Tuning a helical minibinder against ribosomal protein uL6

The target is the alpha-beta domain-containing protein uL6, a component of the eukaryotic large ribosomal subunit. The binding site combines strand segments with neighbouring loops, and the 63-residue minibinder lay against it with two helices.

Target sequence: MKTILASRTIDIPEGVEVSVKARTVVVKGPRGELTRDFKHQNMDLRKLDGEEGEAGKIRIDLWFASRKQLACVRTIMSHIDNMFTGVTRGFQYKMRFVYSHFPINVTLTGQTVEIRNFLGEKRVRKVPLLTGVDYERSADVKDQIVLTGNDLGLVSLTAAKIQQATNIRKKDLRKFLDGIYVSDKGAIPEPEE

Starting binder: DHLNRRIRRNARRILRRIYRAKKAVVWIIVKSDSERILDAAKKLFGELQDAKNAVMDIYEAAQ

The predicted pose of the binder on its target:
């Protein structure tokens, strides 16, 4: 089943400036600016300026769309919404250390996360923070770090690399579950007034 | 021999069950914000590791 024309719109939030040119989207807000390229997508993407007193919109048009192409539009809308959240609130990933006998030591040296004493090993495991990703040790929860940034993709990828840095072979009868795991993720909570 | 093969089989069964218990404890450690629950769960995680080591000793002795 194919749809002759499928149109979707995304409202531009207050405090956010958007430009769309040749399927490149630039989003600017209080926390900074994000740019994303959708040139590999076969669809029309443009900014609609709002009437006086109305917010602008981003419009996505698909002609003769298959079900796969319609699902692709929803993904693009989600990516754009994440850009809005990123430049207004930002994103955070919280990660917790799990260990039995060898406390995992995690430090930041320059822009590199260094993991020591994993399973008592002297090897130092190193994971660089991706561009725009910040590191902080939790003050209120022991054995927890917090990663923050405007770009959800870079924050989540940094977290995934940290978790993968402590991966253990699964075929060994001595299976260990020591590691560093994501405990919470989402937009940075807004301050209470 | 036949006895040692049976002992190793049961040791492997125990190891699998301990692994499942450890996975559940990891979930608690990752999700809880309670200091009391975290302290208990971290202690339990260590105890399950010790139990696993004891079962490994049985397995290795039955080679």
């Amino acid at each position: 089943m194919k749809t002759i024309l499928a149109s979707r719109t995304i409202d531009i939030p207050e405090g956010v400036e958007v430009s769309v040119k040749a399927r490149t989207v630039v989003v600017k807000g209080p926390r900074g600016e994000l740019t994303r390229d959708f040139k590999h997508q076969n669809m029309d993407l443009r900014k609609l300026d709002g009437e006086e007193g109305e917010a602008g919109k981003i419009r996505i048009d698909l002609w003769f769309a298959s079900r796969k192409q319609l699902a692709c539009v929803r993904t693009i809308m989600s990516h754009i919404d994440n850009m809005f959240t990123g430049v207004t609130r930002g994103f955070q990933y919280k990660m917790r250390f799990v260990y039995s006998h060898f406390p995992i030591n995690v430090t930041l040296t320059g822009q590199t996360v260094e993991i020591r004493n994993f399973l008592g090993e002297k090897r130092v495991r190193k994971v660089p923070l991706l561009t725009g990703v910040d590191y902080e040790r939790s003050a209120d929860v022991k054995d927890q770090i917090v990663l923050t940034g405007n770009d959800l993709g870079l924050v989540s990828l940094t977290a995934a690399k940290i978790q993968q840095a402590t991966n253990i072979r699964k075929k060994d009868l001595r299976k260990f579950l020591d590691g560093i795991y994501v405990s919470d993720k989402g937009a940075i909570p807004e301050p209470e007034e | 021999d036949h006895l040692n093969r049976r002992i190793r089989r049961n040791a492997r069964r125990i190891l699998r069950r301990i692994y499942r218990a450890k996975k559940a404890v990891v979930w608690i450690i990752v999700k809880s914000d309670s200091e009391r629950i975290l302290d208990a769960a971290k202690k339990l995680f260590g105890e399950l590791q010790d139990a696993k080591n004891a079962v490994m000793d049985i397995y290795e002795a039955a080679q």

All structures and binding effects here are computed estimates that only experiments could confirm.

At the start, binder helix 1 covered target V98, L177 and Y181, and its end and the following loop held target R96. Helix 2 ran from target D143 past S100 and H101 to L173. Each mutant was made from, and compared with, the best design so far. Mutated positions always belong to the binder.

Predicted affinity following K52E turned out higher. The lysine had only grazed target R174, K175 and F176, whereas the glutamate settled against R174, and binder N53 gained a hydrogen bond to that arginine. An acid plausibly suits this basic loop better. The mutation was kept.

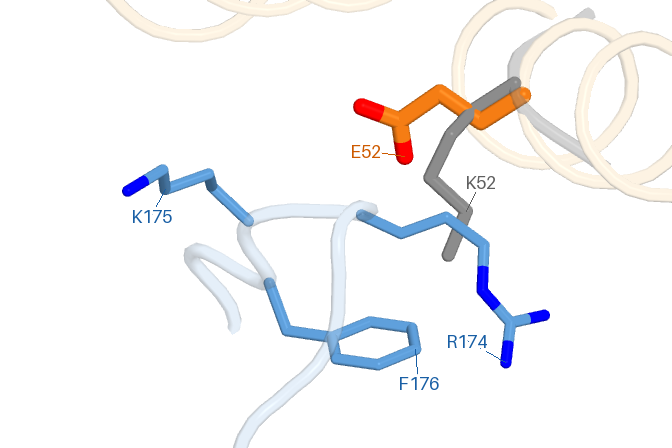
K52E beside target R174, K175 and F176, with the old side chain gray, the new one orange and target residues blue. Here and below, any dashes link polar atoms that lie close in one sampled model; the text counts only contacts that most of the models share.

Next to the best design so far, the K42L mutant was predicted to bind worse. The lysine had formed a salt bridge with target D143, while leucine merely brushed Y99 and D143. Losing the charge pair is the likely cost, and K42 stayed.

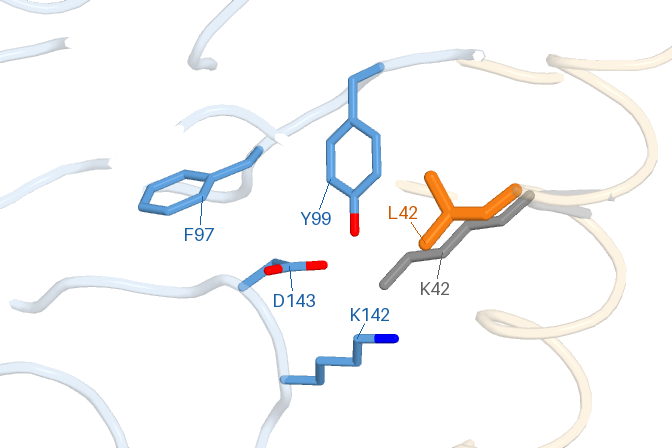
K42L with target F97, Y99, K142 and D143.

For L38I, computed binding was about steady. Both isomers made only glancing contact with target R96. Binder D33 lost its salt bridge to that arginine with no evident penalty, and the mutation was not kept.

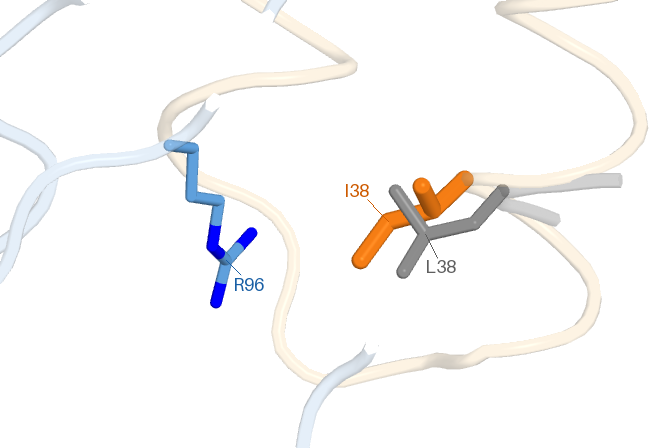
L38I next to target R96.

Modelled binding after I29V, L38I, Q49K and E52R together was weaker. V29 preserved the contacts with target R96 and V98, I38 stayed peripheral, and K49 formed a salt bridge with target D178. However, R52 hardly reached target R174, and the hydrogen bonds from binder D50 to target H101 and binder N53 to R174 disappeared. Returning a positive charge to position 52 is a reasonable suspect, though it was not isolated. The set was dropped.

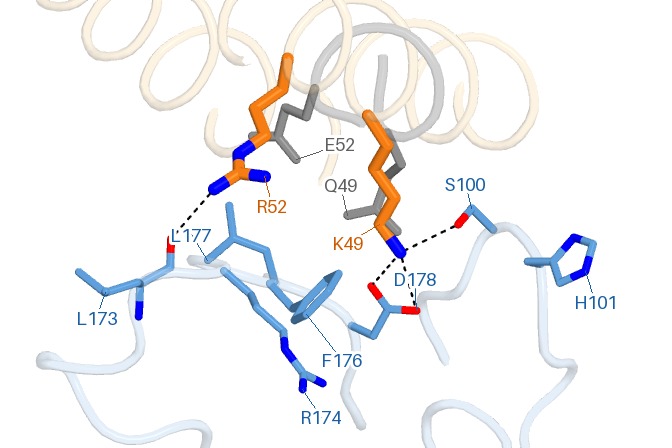
Q49K and E52R among target S100, H101, R174 and D178.

Within the binder, combining L38I, D39R and M56S did little to alter predicted affinity. Position 39 had no stable target contact either way, and I38 again skimmed R96. Serine at 56 gave up methionine's contact with target L173 but still met R174, suggesting that bulk is dispensable there. The best design so far was unchanged.

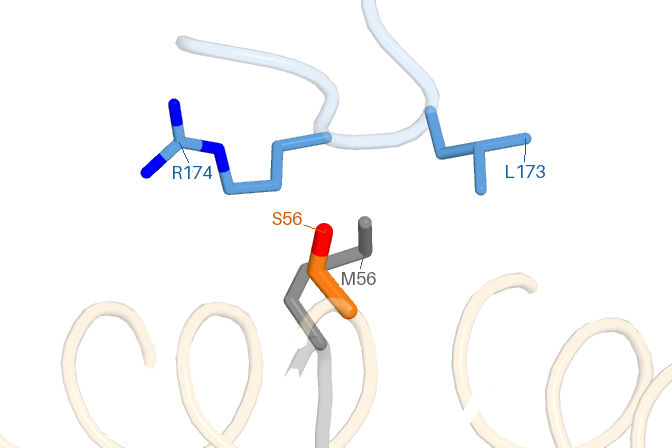
M56S near target L173 and R174.

The model suggested that K42R, F45Y, N53D and M56S left affinity higher than before. R42 kept the salt bridge to target D143 and added a hydrogen bond to the F97 backbone. Y45 lay against target V98, Y99, S100 and L177 as phenylalanine had, while its hydroxyl allowed hydrogen bonds to the backbone of L177 and D178 and to the D178 side chain. D53 turned a hydrogen bond with target R174 into a salt bridge, and S56 again let go of L173. The added polar contacts probably helped, but no single mutation can take the credit. All four were carried forward.

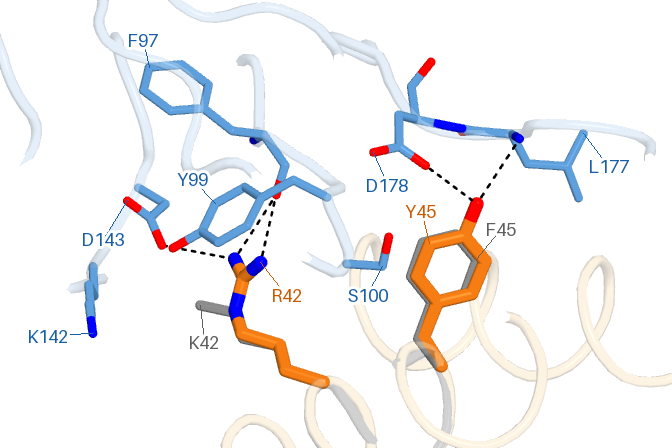
F45Y and K42R with target F97, Y99, D143, L177 and D178.

Predicted affinity following Q49G came out lower. Glutamine had rested against target S100 and F176, and glycine left only a faint contact with H101. Removing the side chain presumably left a gap, and glycine also tends to destabilize helices. Q49 was retained.

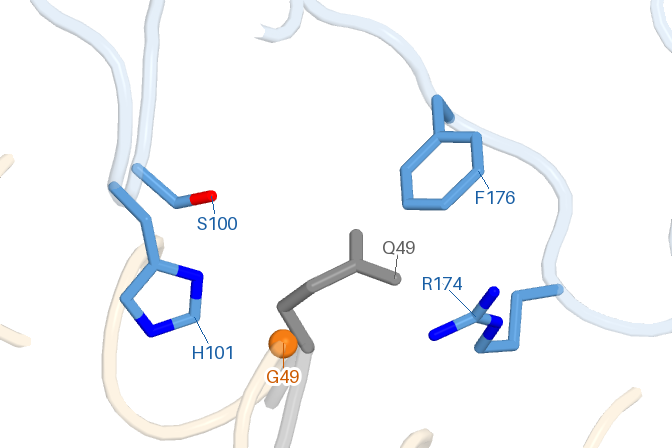
Q49G facing target S100, H101 and F176.

Compared with the best design so far, the mutant carrying N10R, V26L and V30L was expected to bind better. Position 10 made no lasting target contact before or after. L26 met the same target residues as valine (V98, L177 and Y181), and L30 stayed on Y181 and S183 while losing a backbone hydrogen bond to R96. Larger side chains may fill this mostly hydrophobic patch more fully, although the contacts alone do not explain the gain. All three were kept.

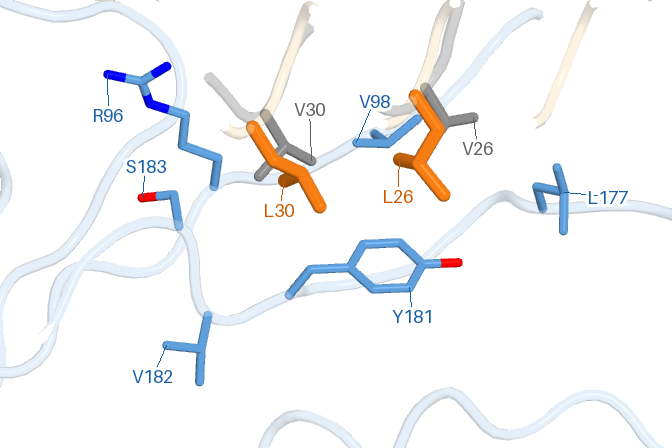
V30L and V26L over target V98, L177, Y181 and S183.

For L26A, L30I, R42Y and E52Q together, predicted binding was much lower. Alanine lost target L177 and Y181 and scarcely reached V98, which I30 now contacted. Y42 kept the hydrogen bond to the target F97 backbone and leaned on Y99, but the D143 salt bridge was gone. Q52 stayed by target R174 without a charge, and binder Y45 lost its hold on L177. Hydrophobic packing and charge pairing probably both suffered, and the set was discarded.

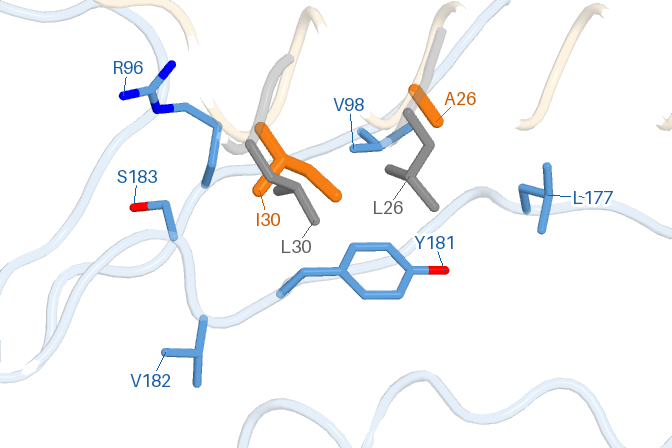
L30I and L26A over target V98, L177, Y181 and S183.

Computed binding after Q49I was weaker. Isoleucine still touched target S100 and F176 but lost glutamine's contact with H101, and binder S56 came away from R174. A branched, nonpolar side chain seems a poor match for this partly polar spot, so glutamine stayed.

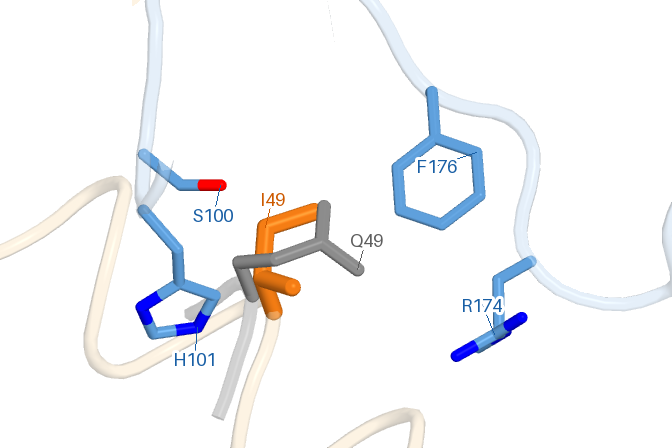
Q49I with target S100, H101, R174 and F176.

The R12W mutation made no real difference to predicted affinity. Arginine had no consistent target contact, and tryptophan reached L173. Extra hydrophobic contact at this edge apparently added little, and it was not kept.

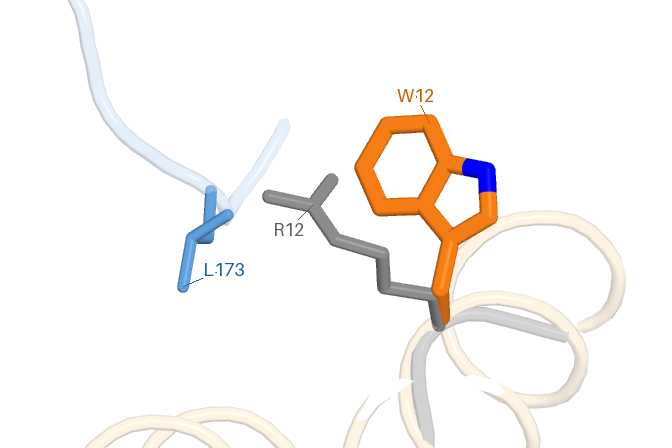
R12W beside target L173.

In the model, Y19G, L30I, R42Y and Y45F left affinity far lower than before. Glycine removed the ring that had lain against target K175 and L177, while I30 kept leucine's partners. Y42 again gave up the salt bridge to target D143, and F45 preserved the packing but lost tyrosine's hydrogen bonds to L177 and D178. The blame cannot be divided among these losses, and none of the mutations was kept.

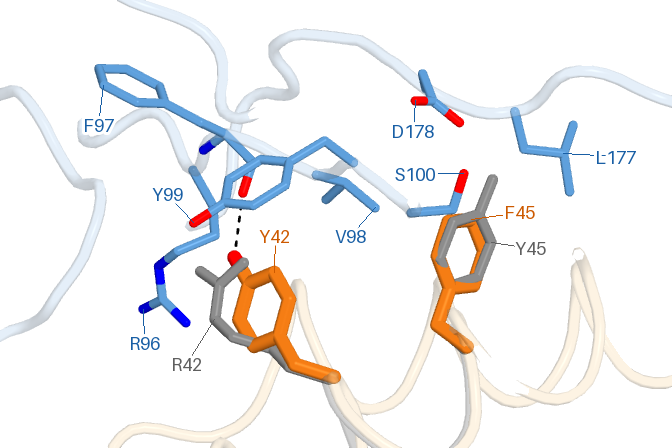
Y45F and R42Y with target F97, Y99, L177 and D178.

Predicted affinity following Q49L turned out much lower. Of glutamine's partners, target S100, H101 and F176, leucine held only F176. Binder D50 also lost its hydrogen bond to H101, binder Y19 left L177, and binder S56 left R174. That wider disruption may explain why leucine fared worse than glycine or isoleucine. Q49 remained.

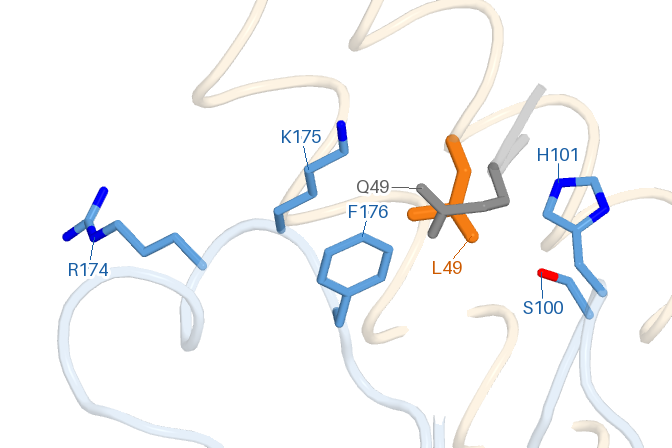
Q49L facing target S100, H101 and F176.

Against the best design so far, the mutant with L15M, R42Q, D50A and D53S bound worse in the prediction. M15 made firmer contact with target L173, but the other mutations each removed a charge. Q42 kept the hydrogen bond to target F97 without the D143 salt bridge, A50 lost target H101, and S53 also lost H101 and held R174 by just a hydrogen bond. Those losses likely outweighed any gain, and the set was dropped.

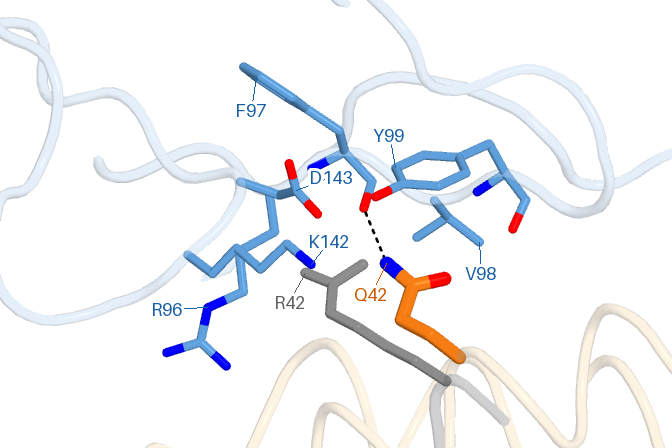
R42Q near target F97, Y99 and D143.

For D53Y, modelled binding was far lower. Aspartate had hydrogen-bonded to target H101 and formed a salt bridge with R174. Tyrosine lay against both, and against F176, but made neither polar interaction. Added surface apparently could not replace them, so D53 stayed.

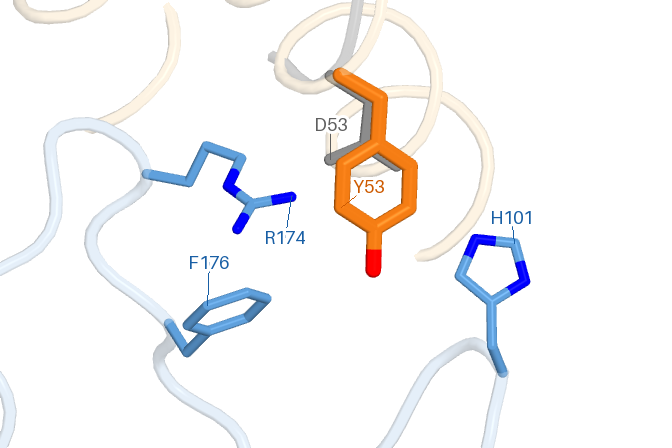
D53Y among target H101, R174 and F176.

Predicted binding after L26M was weaker. Methionine reached the same target residues as leucine (V98, L177 and Y181), but binder I29 lost contact with V98 and binder L30 with S183. The longer, more flexible chain may have unsettled its neighbours, and leucine was retained.

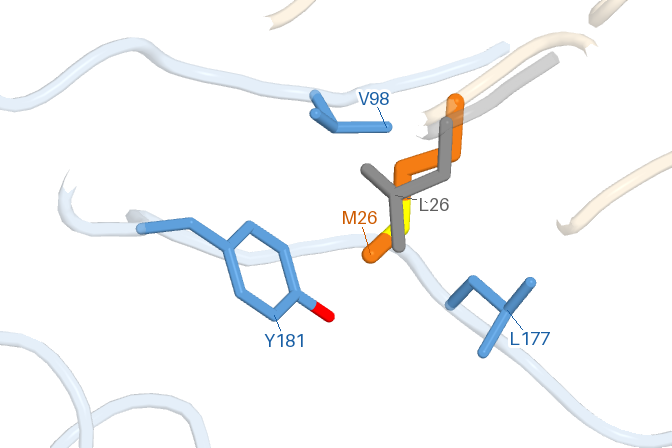
L26M against target V98, L177 and Y181.

The best design overall carried N10R, V26L, V30L, K42R, F45Y, K52E, N53D and M56S. It was predicted to bind far better than the starting design, with a confidently modelled interface.

Final binder: DHLNRRIRRRARRILRRIYRAKKAVLWIILKSDSERILDAARKLYGELQDAEDAVSDIYEAAQ

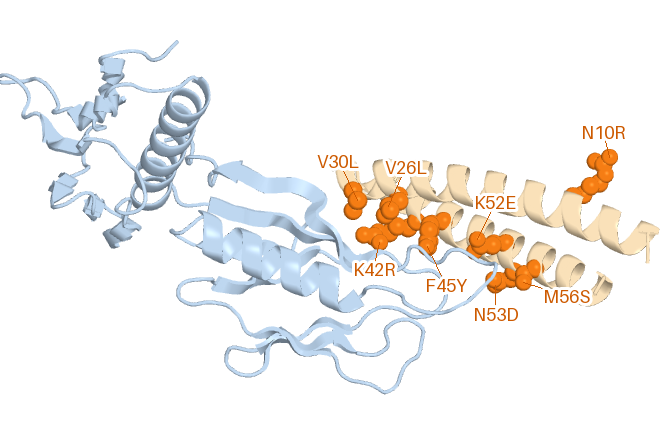
The final complex, with the target pale blue, the binder pale orange and side chains that differ from the start as orange spheres.

For this target, the predictions favor hydrophobic packing from helix 1 and matched polar groups on helix 2. On helix 1, that means leucines at 26 and 30 over the patch formed by target V98, L177 and Y181, with Y19 against K175 and L177. On helix 2, they favor a positive residue at 42 for target D143, tyrosine at 45 to pack and hydrogen-bond around L177 and D178, and glutamine at 49 among S100, H101 and F176. Acids at 50, 52 and 53 suit target H101 and R174. Support is most direct for positions 26, 42, 49, 52 and 53, each of which was changed on its own.

The predictions argue against an uncharged residue at 42, a positive one at 52, glycine or the aliphatic residues tried at 49, tyrosine at 53 and methionine at 26. Shrinking 19 or 26 also looks risky, though that was tested only in combinations. Changes at 12, 38, 39 and 56 appeared to be tolerated, with no clear predicted benefit.